The starting design is an antibody Fv modelled against the large ribosomal subunit protein uL29 from Alphaproteobacteria. It sits across a mostly helical surface, with the heavy-chain loops reaching from the target's amino terminus over its helices and the light-chain loops lying along one of them. All structures and effects described here come from computation, not from experiment.

The target sequence is: MLKFKDISIMNADQLREQLVQLKREQMSLRFQKATGQLEKPFRMRGINRDIARVKTMMNSKSFENKS

The starting design is: VH: QVQLVQSGSELKKPGASVKVSCKASGYTSTLATVHWVRQAPGQGLEWMGWISVSYGYPTYADDFKGRFVFSLDTSVSTAYLQISSLKAEDTAVYYCAREIFAPEYRFYWGQGTLVTVSS VL: DIVMTQSPLSLPVTPGEPASISCKSSQSPLYFDDYAKNVAWYLQKPGQSPQLLIYWDKKRASGVPDRFSGSGSGTDFTLKISRVEAEDVGVYYCKQSGPIQAFGQGTKLEIK

The predicted pose of the binder on its target:
């Protein structure tokens, strides 16, 4: 689970790298779910929420930095 | 400034089990992933899989589904690799590595743990 | 799983000369967008643990000299050393860094 404190101090490149990792984990869980191997399905919601938060922060920082 | 210290070498008989530890020091709170990598004597690196520190789900490469189990104890910043039903072909150096994404991208390696399986 | 094939497997180099190591993946990563194309390069010096050189195809890790560069497109990836130094001896590995990862076989760089 990502904390707002950790996300808020990242620059755009760091956020992009975080997103890469979150996407890797999301894909891994999708494979596990599709094969019936996912023991804790609620974990998908946590990753999806964290992906959304990182994307929102990336957009906010990109707009502010360019303005 | 993360250091990974792995447990000492192990000499085991076929059929036994082993548990390799990987303790991080200097660790800061952030998203991290612990990878496990095998290197048989005189051979290249072989990716075994990874476990997310933040989300706790392991992912195993196909050849490592079964006898290999990754786990975490976040209270002591330690990752574990357990190998059951040891075979001679499990003889290798086992590395842990921590992939850290913030504040800067880093990929730290442990010193390796030699596991020898011999009759 | 994706197979990463390196060439050459052995690379003798005269000090001061350039070196180039190729890595080819068996298939493109099965991702949406550029986040899925993430090849890394590692060096294992004699008697040491591996160390990261390049990530995300071309980004140098902290402390890595600028004589090291990475590039790639599609399934073909390259590590270049503009001028080989004695300290560059070791085995170089590429790795595909998707949800399921794989190392190449390694390229042993030697000074001749």
């Amino acid at each position: 689970m990502l904390k707002f404190k950790d996300i808020s101090i990242m620059n755009a490149d760091q956020l992009r790298e975080q997103l890469v990792q979150l996407k890797r984990e999301q894909m891994s869980l999708r494979f596990q779910k599709a094969t019936g191997q996912l023991e804790k399905p609620f974990r998908m919601r946590g990753i999806n929420r964290d992906i959304a938060r990182v994307k929102t922060m990336m957009n906010s920082k990109s707009f502010e930095n360019k303005s | 400034q993360v250091q990974l210290v792995q447990s000492g070498s192990e000499l085991k008989k076929p059929g036994a089990s082993v548990k390799v530890s990987c303790k991080a020091s200097g660790y800061t709170s952030t998203l991290a992933t612990v990878h496990w990598v095998r290197q048989a004597p005189g051979q290249g690196l072989e990716w075994m899989g990874w476990i997310s520190v933040s989300y706790g789900y392991p992912t195993y490469a196909d050849d490592f589904k079964g006898r290999f189990v990754f786990s975490l104890d976040t209270s002591v910043s330690t990752a574990y690799l357990q190998i059951s039903s040891l075979k001679a072909e499990d003889t290798a150096v086992y590395y842990c590595a921590r992939e850290i994404f913030a504040p800067e991208y880093r990929f730290y390696w442990g010193q390796g743990t030699l596991v020898t399986v011999s009759s | 799983d994706i197979v990463m094939t390196q060439s050459p497997l052995s690379l003798p180099v005269t000090p001061g000369e350039p070196a180039s190591i190729s890595c080819k993946s068996s298939q493109s990563p099965l991702y949406f967008d550029d986040y899925a194309k993430n090849v890394a390069w590692y060096l294992q010096k004699p008697g040491q643990s591996p160390q990261l050189l390049i990530y995300w195809d071309k980004k140098r890790a902290s402390g890595v000299p600028d004589r090291f560069s990475g590039s790639g497109s599609g399934t073909d990836f390259t590590l270049k050393i503009s001028r080989v130094e004695a300290e560059d001896v070791g085995v170089y590995y590429c790795k595909q860094s998707g949800p399921i990862q794989a190392f190449g076989q390694g390229t042993k760089l030697e000074i001749k």

Numbering runs sequentially along each chain. Antibody residues are marked VH or VL, and unmarked residues belong to the target. At the outset, VH Tyr55 in CDR-H2 lies against Met1, Leu22, Glu25 and Ile47 and hydrogen bonds to Asp50, while VH Tyr57 rests on Leu29, Leu38 and Arg43. In CDR-H3, VH Phe101 covers Gln18 and Gln21. The light chain meets the stretch from Arg16 to Met27.

What happens with VH p.Ser54Arg and VH p.Pro58Ile, both in CDR-H2? Predicted binding is essentially unchanged. VH Arg54 trades the serine's backbone hydrogen bond with Met1 for packing against Leu2. VH Ile58 keeps the bond to Gln32, which comes from the main chain and does not need proline. The starting design remains the current lead.

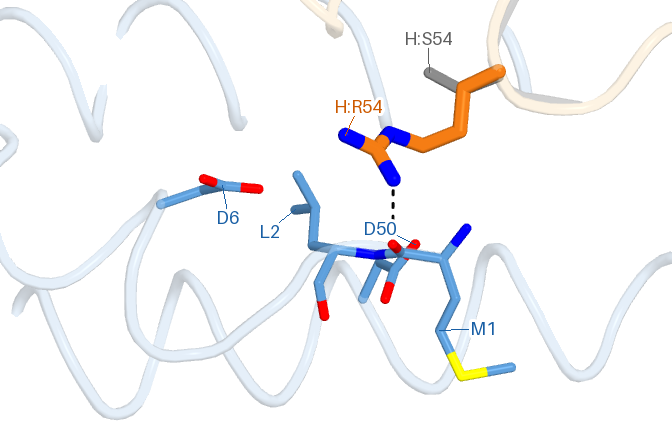
VH p.Ser54Arg near Met1, Leu2, Asp6 and Asp50, with the old side chain in gray, the new one in orange and target residues in blue. Dashes in these pictures mark polar contacts in a single prediction; only those that persist from model to model count as bonds in the text.

How about VL p.Asn38Phe in CDR-L1 with VL p.Ser97Ala in CDR-L3? This mutant is a better predicted binder and becomes the current lead. VL Asn38 has no consistent partner, whereas the phenylalanine lies against Val20 and Arg24. VL Ala97 preserves the backbone bond to Arg24, and VL Phe32 also reaches Val20. Extra nonpolar cover over the valine and the arginine's long stem plausibly helps, though neither substitution is tested alone.

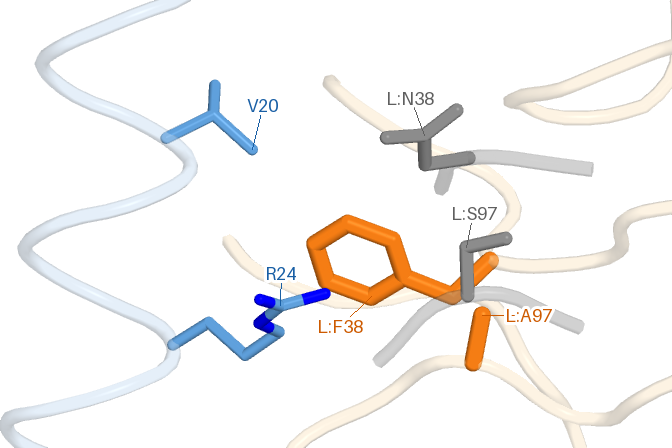
VL p.Asn38Phe and VL p.Ser97Ala beside Val20 and Arg24.

What follows from combining VH p.Ser52Gly, VL p.Phe32His and VL p.Gly98Ala? The calculation disfavors the mutant. It yields no reliable pose, so only the old contacts offer clues. VH Ser52 and VL Gly98 merely graze the target, but VL Phe32 spans Val20, Lys23, Arg24 and Met27. A smaller, more polar histidine may suit that patch poorly.

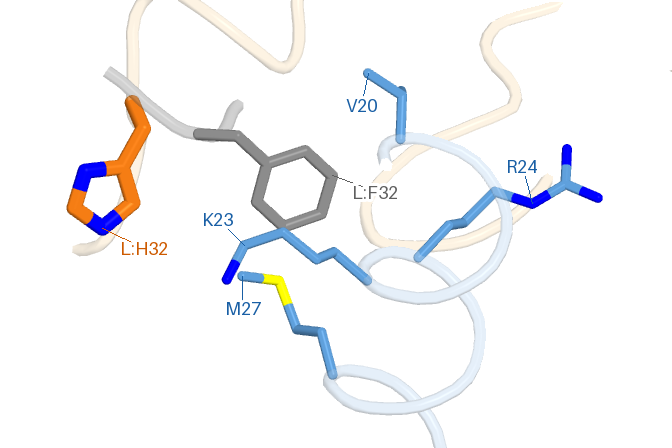
VL p.Phe32His laid onto the earlier design's pose, with Val20, Lys23, Arg24 and Met27.

Where do VH p.Gly56Asp in CDR-H2 and VH p.Glu104Leu in CDR-H3 leave the design? It comes out ahead in the prediction, and both carry forward. VH Asp56 keeps the glycine's backbone bond to Arg43, and VH Leu104 makes no stable contact where the glutamate brushed Gln14. These contacts do not explain the gain. Nearby, however, VH Tyr55 now packs against Glu25 and VH Tyr57 hydrogen bonds to it, so the effect may be indirect.

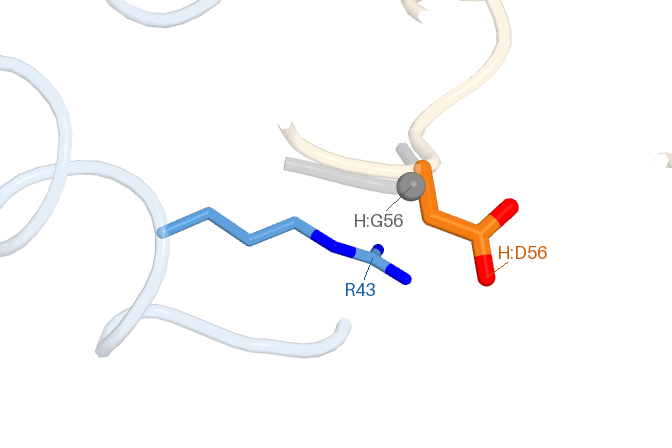
VH p.Gly56Asp next to Arg43.

What do VH p.Ser54Arg, VH p.Tyr57Phe and VL p.Pro99Val do together? Predicted binding stays about level, so the current lead stands. VH Arg54 engages Met1 and Leu2 and forms a salt bridge with Asp50. VH Phe57, lacking a hydroxyl, gives up the hydrogen bonds to Glu25 but keeps its packing and adds Ser28. VL Val99 holds Arg24, Met27 and Ser28 while losing Phe31. The gains and losses may cancel.

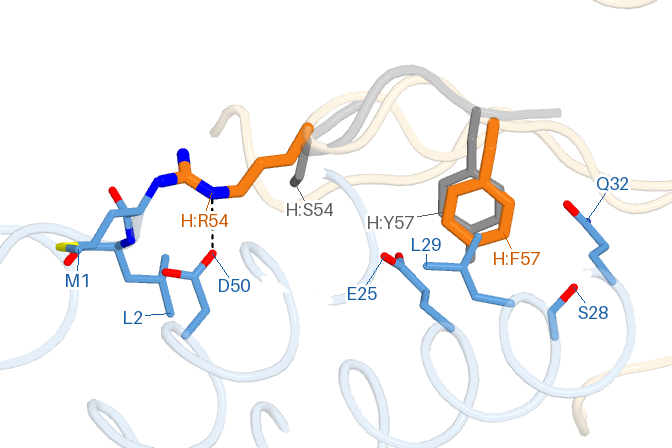
VH p.Tyr57Phe and VH p.Ser54Arg among Met1, Leu2, Glu25, Ser28, Leu29, Gln32 and Asp50.

How does the calculation treat VL p.Phe38Leu with VL p.Pro99Ala? It finds little difference, and neither is kept. VL Leu38 covers Val20 and Arg24 as the phenylalanine does, suggesting that an aliphatic side chain can serve here. The small VL Ala99 retains Met27 and Ser28 and releases Arg24 and Phe31, at no evident net cost.

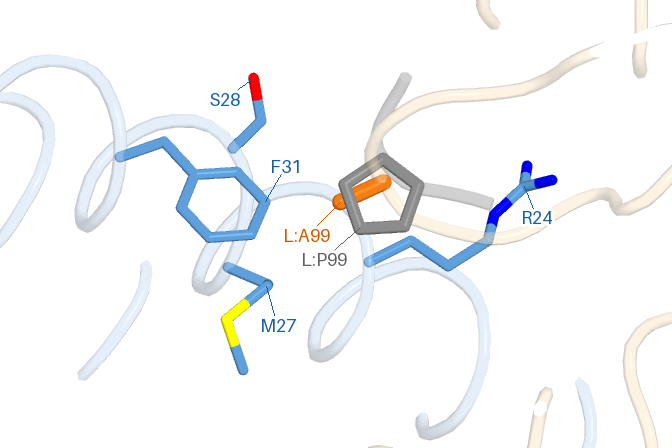
VL p.Pro99Ala with Arg24, Met27, Ser28 and Phe31.

What is the effect of VH p.Pro103Arg, VL p.Tyr35Phe and the framework substitution VL p.Tyr55Arg? Predicted binding is reduced. VH Arg103 loses the backbone bond to Gln14. VL Phe35 drops both the tyrosine's hydrogen bond to Arg16 and its packing on Arg16 and Val20. VL Arg55 gains a salt bridge with Glu17, but VL Lys59 loses its own, so the new charge seems only to replace an existing pairing.

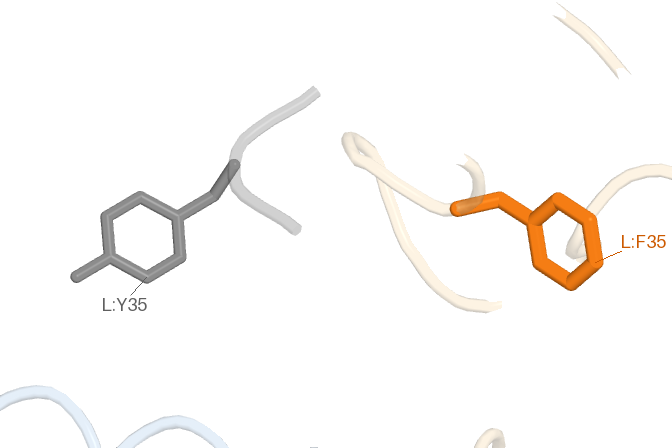
VL p.Tyr35Phe with the old binder laid onto the new pose, where no target residue is near enough to draw.

And if VH p.Thr33Pro in CDR-H1 accompanies VH p.Tyr57Phe and VL p.Pro99Val? The mutant is favored by the calculation and takes over as the current lead. VH Pro33 packs against Gln21, which the threonine only skimmed. VH Phe57 again loses the bonds to Glu25, but now extends to Ile47 as well as Ser28, and VL Val99 again lets go of Phe31. Elsewhere, VH Leu31 gains Asp6 and Met10, and VH Phe101 gains Gln14. The rigid proline may help seat the loops, though the comparison with the earlier mutant sharing the other two substitutions is clouded by that mutant's VH Arg54.

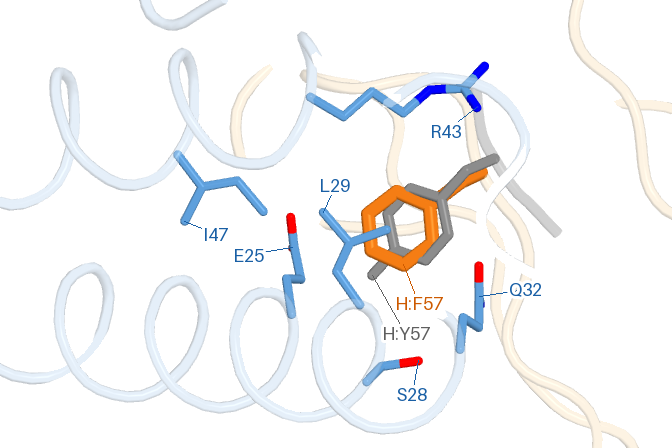
VH p.Tyr57Phe among Glu25, Ser28, Leu29, Gln32, Arg43 and Ile47.

How does VH p.Ser54Arg fare alongside VH p.Leu104Tyr? Predicted binding is much weaker. In the current lead, VH Leu104 has settled against Glu17 and Val20, with a backbone bond to Glu17, and the tyrosine keeps none of this. VH Arg54 leaves Met1 for Leu2, Gln18 and a salt bridge with Glu25, and the whole pose shifts. Since the arginine was tolerated in earlier mutants, the bulky tyrosine is the likelier cause.

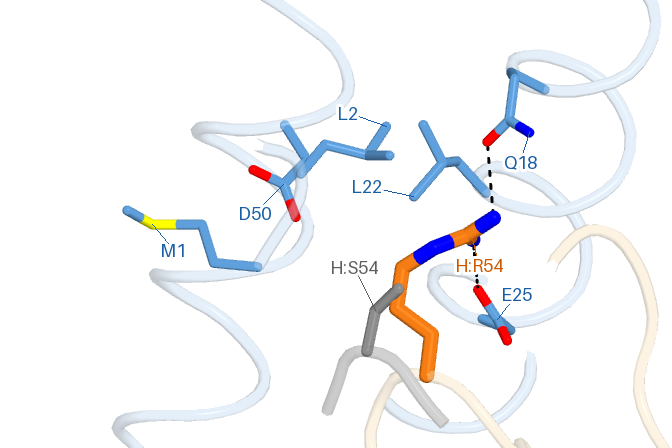
VH p.Ser54Arg with Met1, Leu2, Gln18, Leu22, Glu25 and Asp50.

What about VH p.Glu99Asp with VL p.Asp33Thr? The pair comes out behind in the prediction. VH residue 99 has only a glancing contact in either form. VL Asp33, however, packs against Val20 and forms a salt bridge with Arg24, and the neutral threonine does neither. Losing that charge pair probably accounts for the decline.

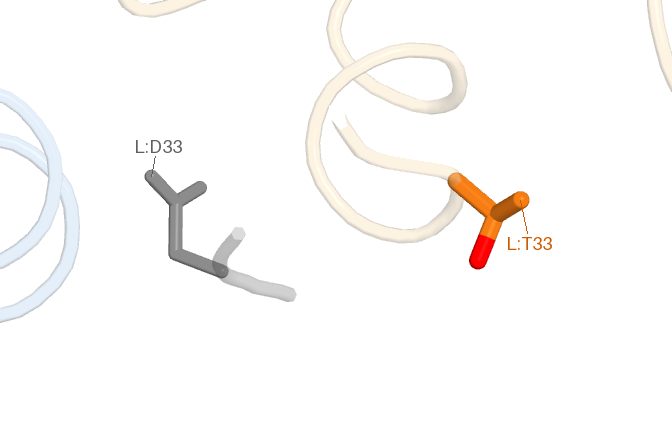
VL p.Asp33Thr with the old binder laid onto the new pose, and no target residue within drawing range.

What comes of VH p.Tyr55Asp and VH p.Phe101Met? This is a far poorer predicted binder, and no dependable pose emerges. In the current lead, VH Tyr55 packs against Met1, Leu22, Ile47 and Asp50, with hydrogen bonds to Asp50 and, through its backbone, Arg43. VH Phe101 spreads over Met10, Gln14, Glu17, Gln18 and Gln21. Aspartate would put a negative charge among nonpolar residues and near Asp50, while methionine lacks a broad flat face. Either could be costly.

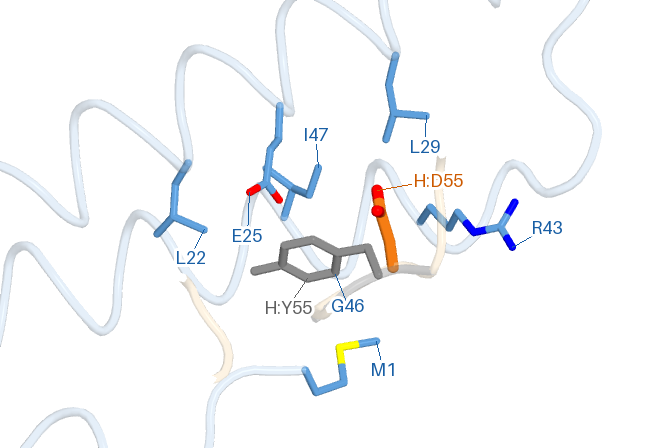
VH p.Tyr55Asp laid onto the earlier design's pose, with Met1, Leu22, Glu25, Leu29, Arg43, Gly46 and Ile47.

How does a mutant with VH p.Asp56Trp and VH p.Pro103Lys compare? Its predicted binding is weaker. VH Trp56 offers Arg43 only the same backbone bond, and VH Lys103 gains a backbone bond to Glu17. The losses fall on neighbors: VH Phe57 leaves Ile47, and VH Phe101 leaves Gln14 and Glu17. The substitutions may unsettle the loops that position these rings.

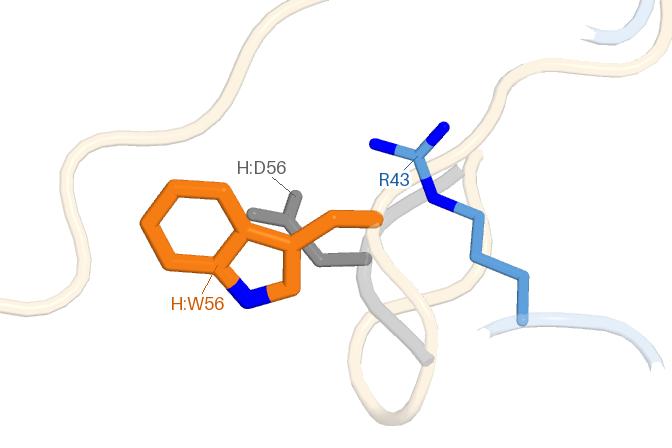
VH p.Asp56Trp beside Arg43.

What changes with VH p.Phe57Asn and VL p.Val99Tyr? The mutant is disfavored by the calculation. VH Asn57 makes a hydrogen bond to Gln32 but abandons the ring's packing on Glu25, Ser28, Leu29, Arg43 and Ile47. VL Tyr99 touches the same residues as the valine, which points to the lost ring as the more probable cause.

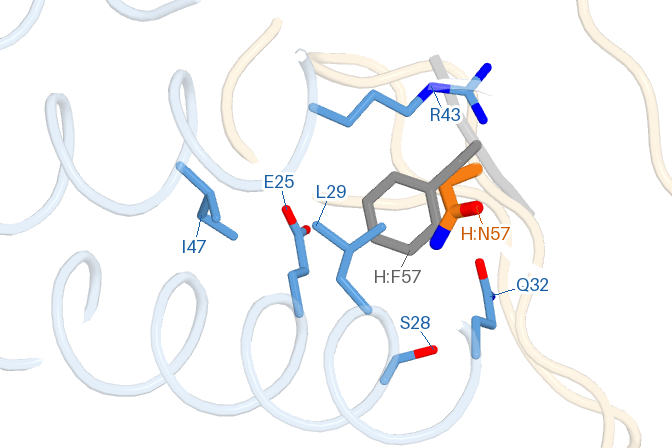
VH p.Phe57Asn with Glu25, Ser28, Leu29, Gln32, Arg43 and Ile47.

What is the result of VH p.Pro33Ala plus VL p.Tyr35Asp? Predicted binding is sharply reduced. VH Ala33 scarcely reaches Gln21, and VL Asp35 loses the tyrosine's packing on Glu17 and Val20. CDR-H3 contacts also rearrange, with VH Ala102 losing Asp13 and its backbone bond to Glu17. An aspartate near Glu17 may be repelled, though the proline's removal could matter too.

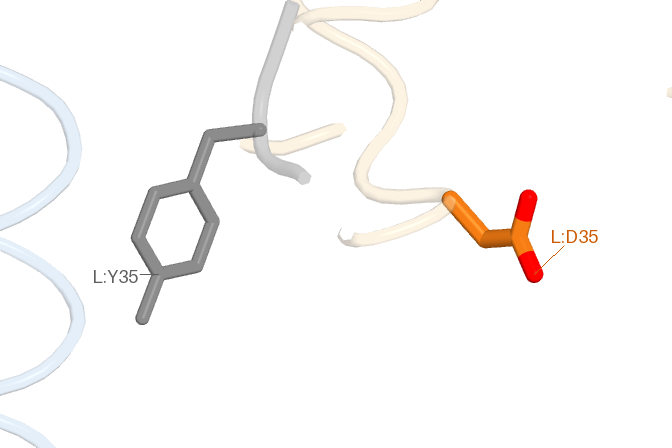
VL p.Tyr35Asp with the old binder laid onto the new pose, and no target residue close enough to show.

How do VH p.Pro58Gln and VL p.Gly98Tyr affect the design? They give a poorer predicted binder. The local contacts do not show why, since VH Gln58 keeps the backbone bond to Gln32 and VL Tyr98 adds packing on Arg24. Farther off, VH Leu31 loses Asp6 and Met10 and VH Phe57 loses Ile47, suggesting a less snug fit overall.

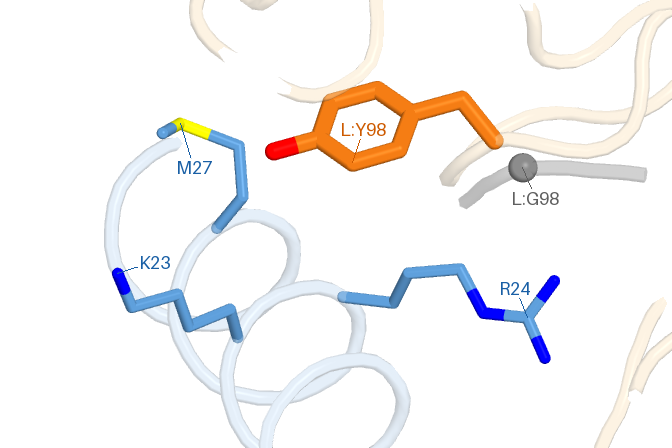
VL p.Gly98Tyr near Lys23, Arg24 and Met27.

What does the prediction make of VH p.Tyr27Phe with VH p.Tyr55Gly? The mutant falls far behind and cannot be placed with confidence. VH Tyr27 only brushes Asp6 and Ile9, so losing its hydroxyl seems minor. Glycine at VH position 55 removes the entire side chain that lay among Met1, Leu22, Ile47 and Asp50, which is the more likely explanation.

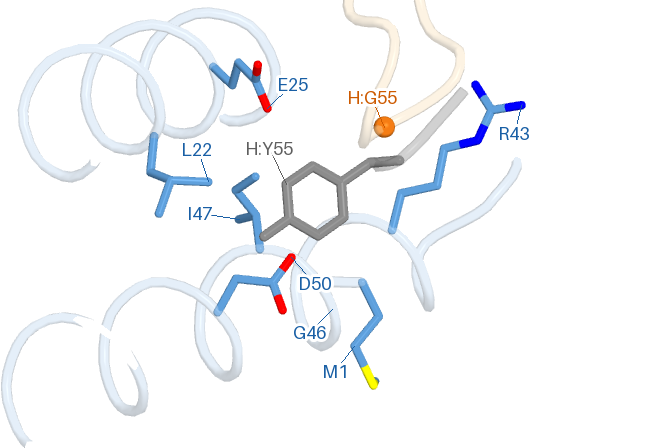
VH p.Tyr55Gly laid onto the earlier design's pose, with Met1, Leu22, Glu25, Arg43, Gly46, Ile47 and Asp50.

And VH p.Asp56Asn together with VL p.Phe32Leu? Predicted binding barely moves, and the current lead stays. VH Asn56 preserves the backbone bond to Arg43, so the negative charge appears dispensable. VL Leu32 loses Lys23 but keeps Met27, suggesting that a nonpolar side chain on the methionine is enough.

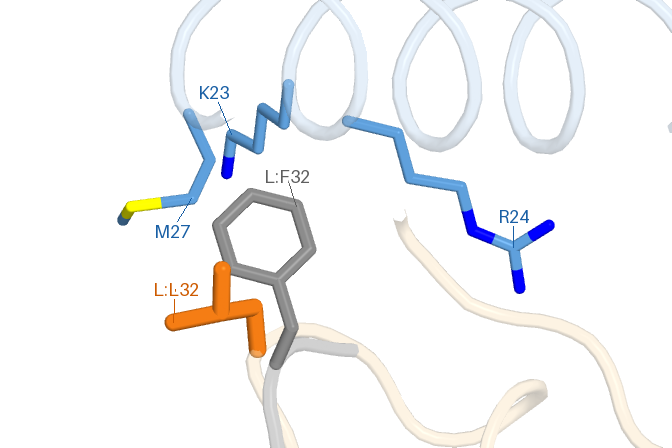
VL p.Phe32Leu beside Lys23, Arg24 and Met27.

What happens with VH p.Tyr55Asn and VH p.Phe57Leu? The calculation strongly disfavors them. VH Asn55 exchanges all the tyrosine's contacts for a hydrogen bond to Glu25, and VH Leu57 holds only Leu29. VH Leu31 also loses Leu2 and Gln18, and VH Pro58 its bond to Gln32. These smaller side chains apparently cannot cover the surface that the rings share.

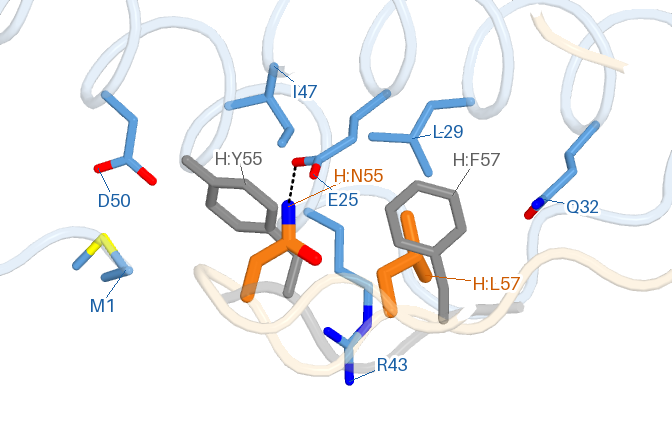
VH p.Tyr55Asn and VH p.Phe57Leu among Met1, Glu25, Leu29, Gln32, Arg43, Ile47 and Asp50.

The best design overall carries VH p.Thr33Pro, VH p.Gly56Asp, VH p.Tyr57Phe and VH p.Glu104Leu, together with VL p.Asn38Phe, VL p.Ser97Ala and VL p.Pro99Val. Its predicted binding is much stronger than that of the starting design, although the modelled interface is only moderately confident.

Its sequence is: VH: QVQLVQSGSELKKPGASVKVSCKASGYTSTLAPVHWVRQAPGQGLEWMGWISVSYDFPTYADDFKGRFVFSLDTSVSTAYLQISSLKAEDTAVYYCAREIFAPLYRFYWGQGTLVTVSS VL: DIVMTQSPLSLPVTPGEPASISCKSSQSPLYFDDYAKFVAWYLQKPGQSPQLLIYWDKKRASGVPDRFSGSGSGTDFTLKISRVEAEDVGVYYCKQAGVIQAFGQGTKLEIK

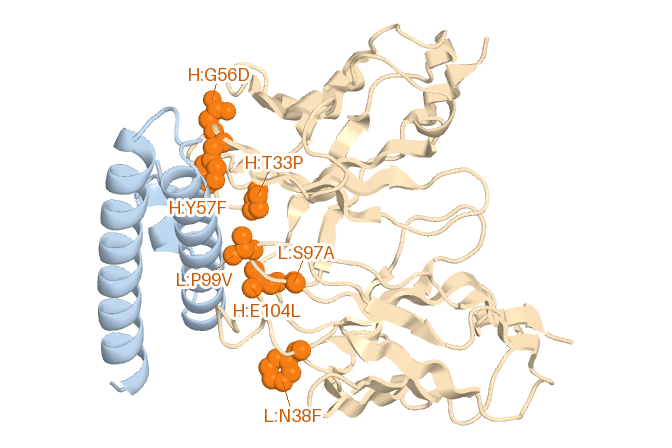
The whole final complex, with the target in pale blue, the binder in pale orange and side chains that differ from the start as orange spheres.

So what does this target want? With the caveat that substitutions were always made in combination, the predictions favor a pair of aromatic rings in CDR-H2: tyrosine at VH 55, between Met1, Leu22, Ile47 and Asp50, and phenylalanine or tyrosine at VH 57, over Leu29 and Arg43. They also favor VH Leu31 by Leu2 and Met10, VH Pro33 against Gln21, VH Phe101 along the helix from Gln14 to Gln21, and leucine at VH 104 by Glu17 and Val20. In the light chain, they favor VL Asp33 paired with Arg24, VL Tyr35 over Val20, and phenylalanine or leucine at VL 32 and VL 38. VL 99 accepts proline, alanine or valine against Met27.

The predictions argue against small replacements for the CDR-H2 rings, against removing the acid at VL 33 or the tyrosine at VL 35, and against adding large rings at VH 56, VH 104 or VL 98. Positive charges at VH 54, VH 103 or VL 55 never appear in an improved mutant, even when they form salt bridges. What the calculations favor most consistently is broad, close packing across the helices.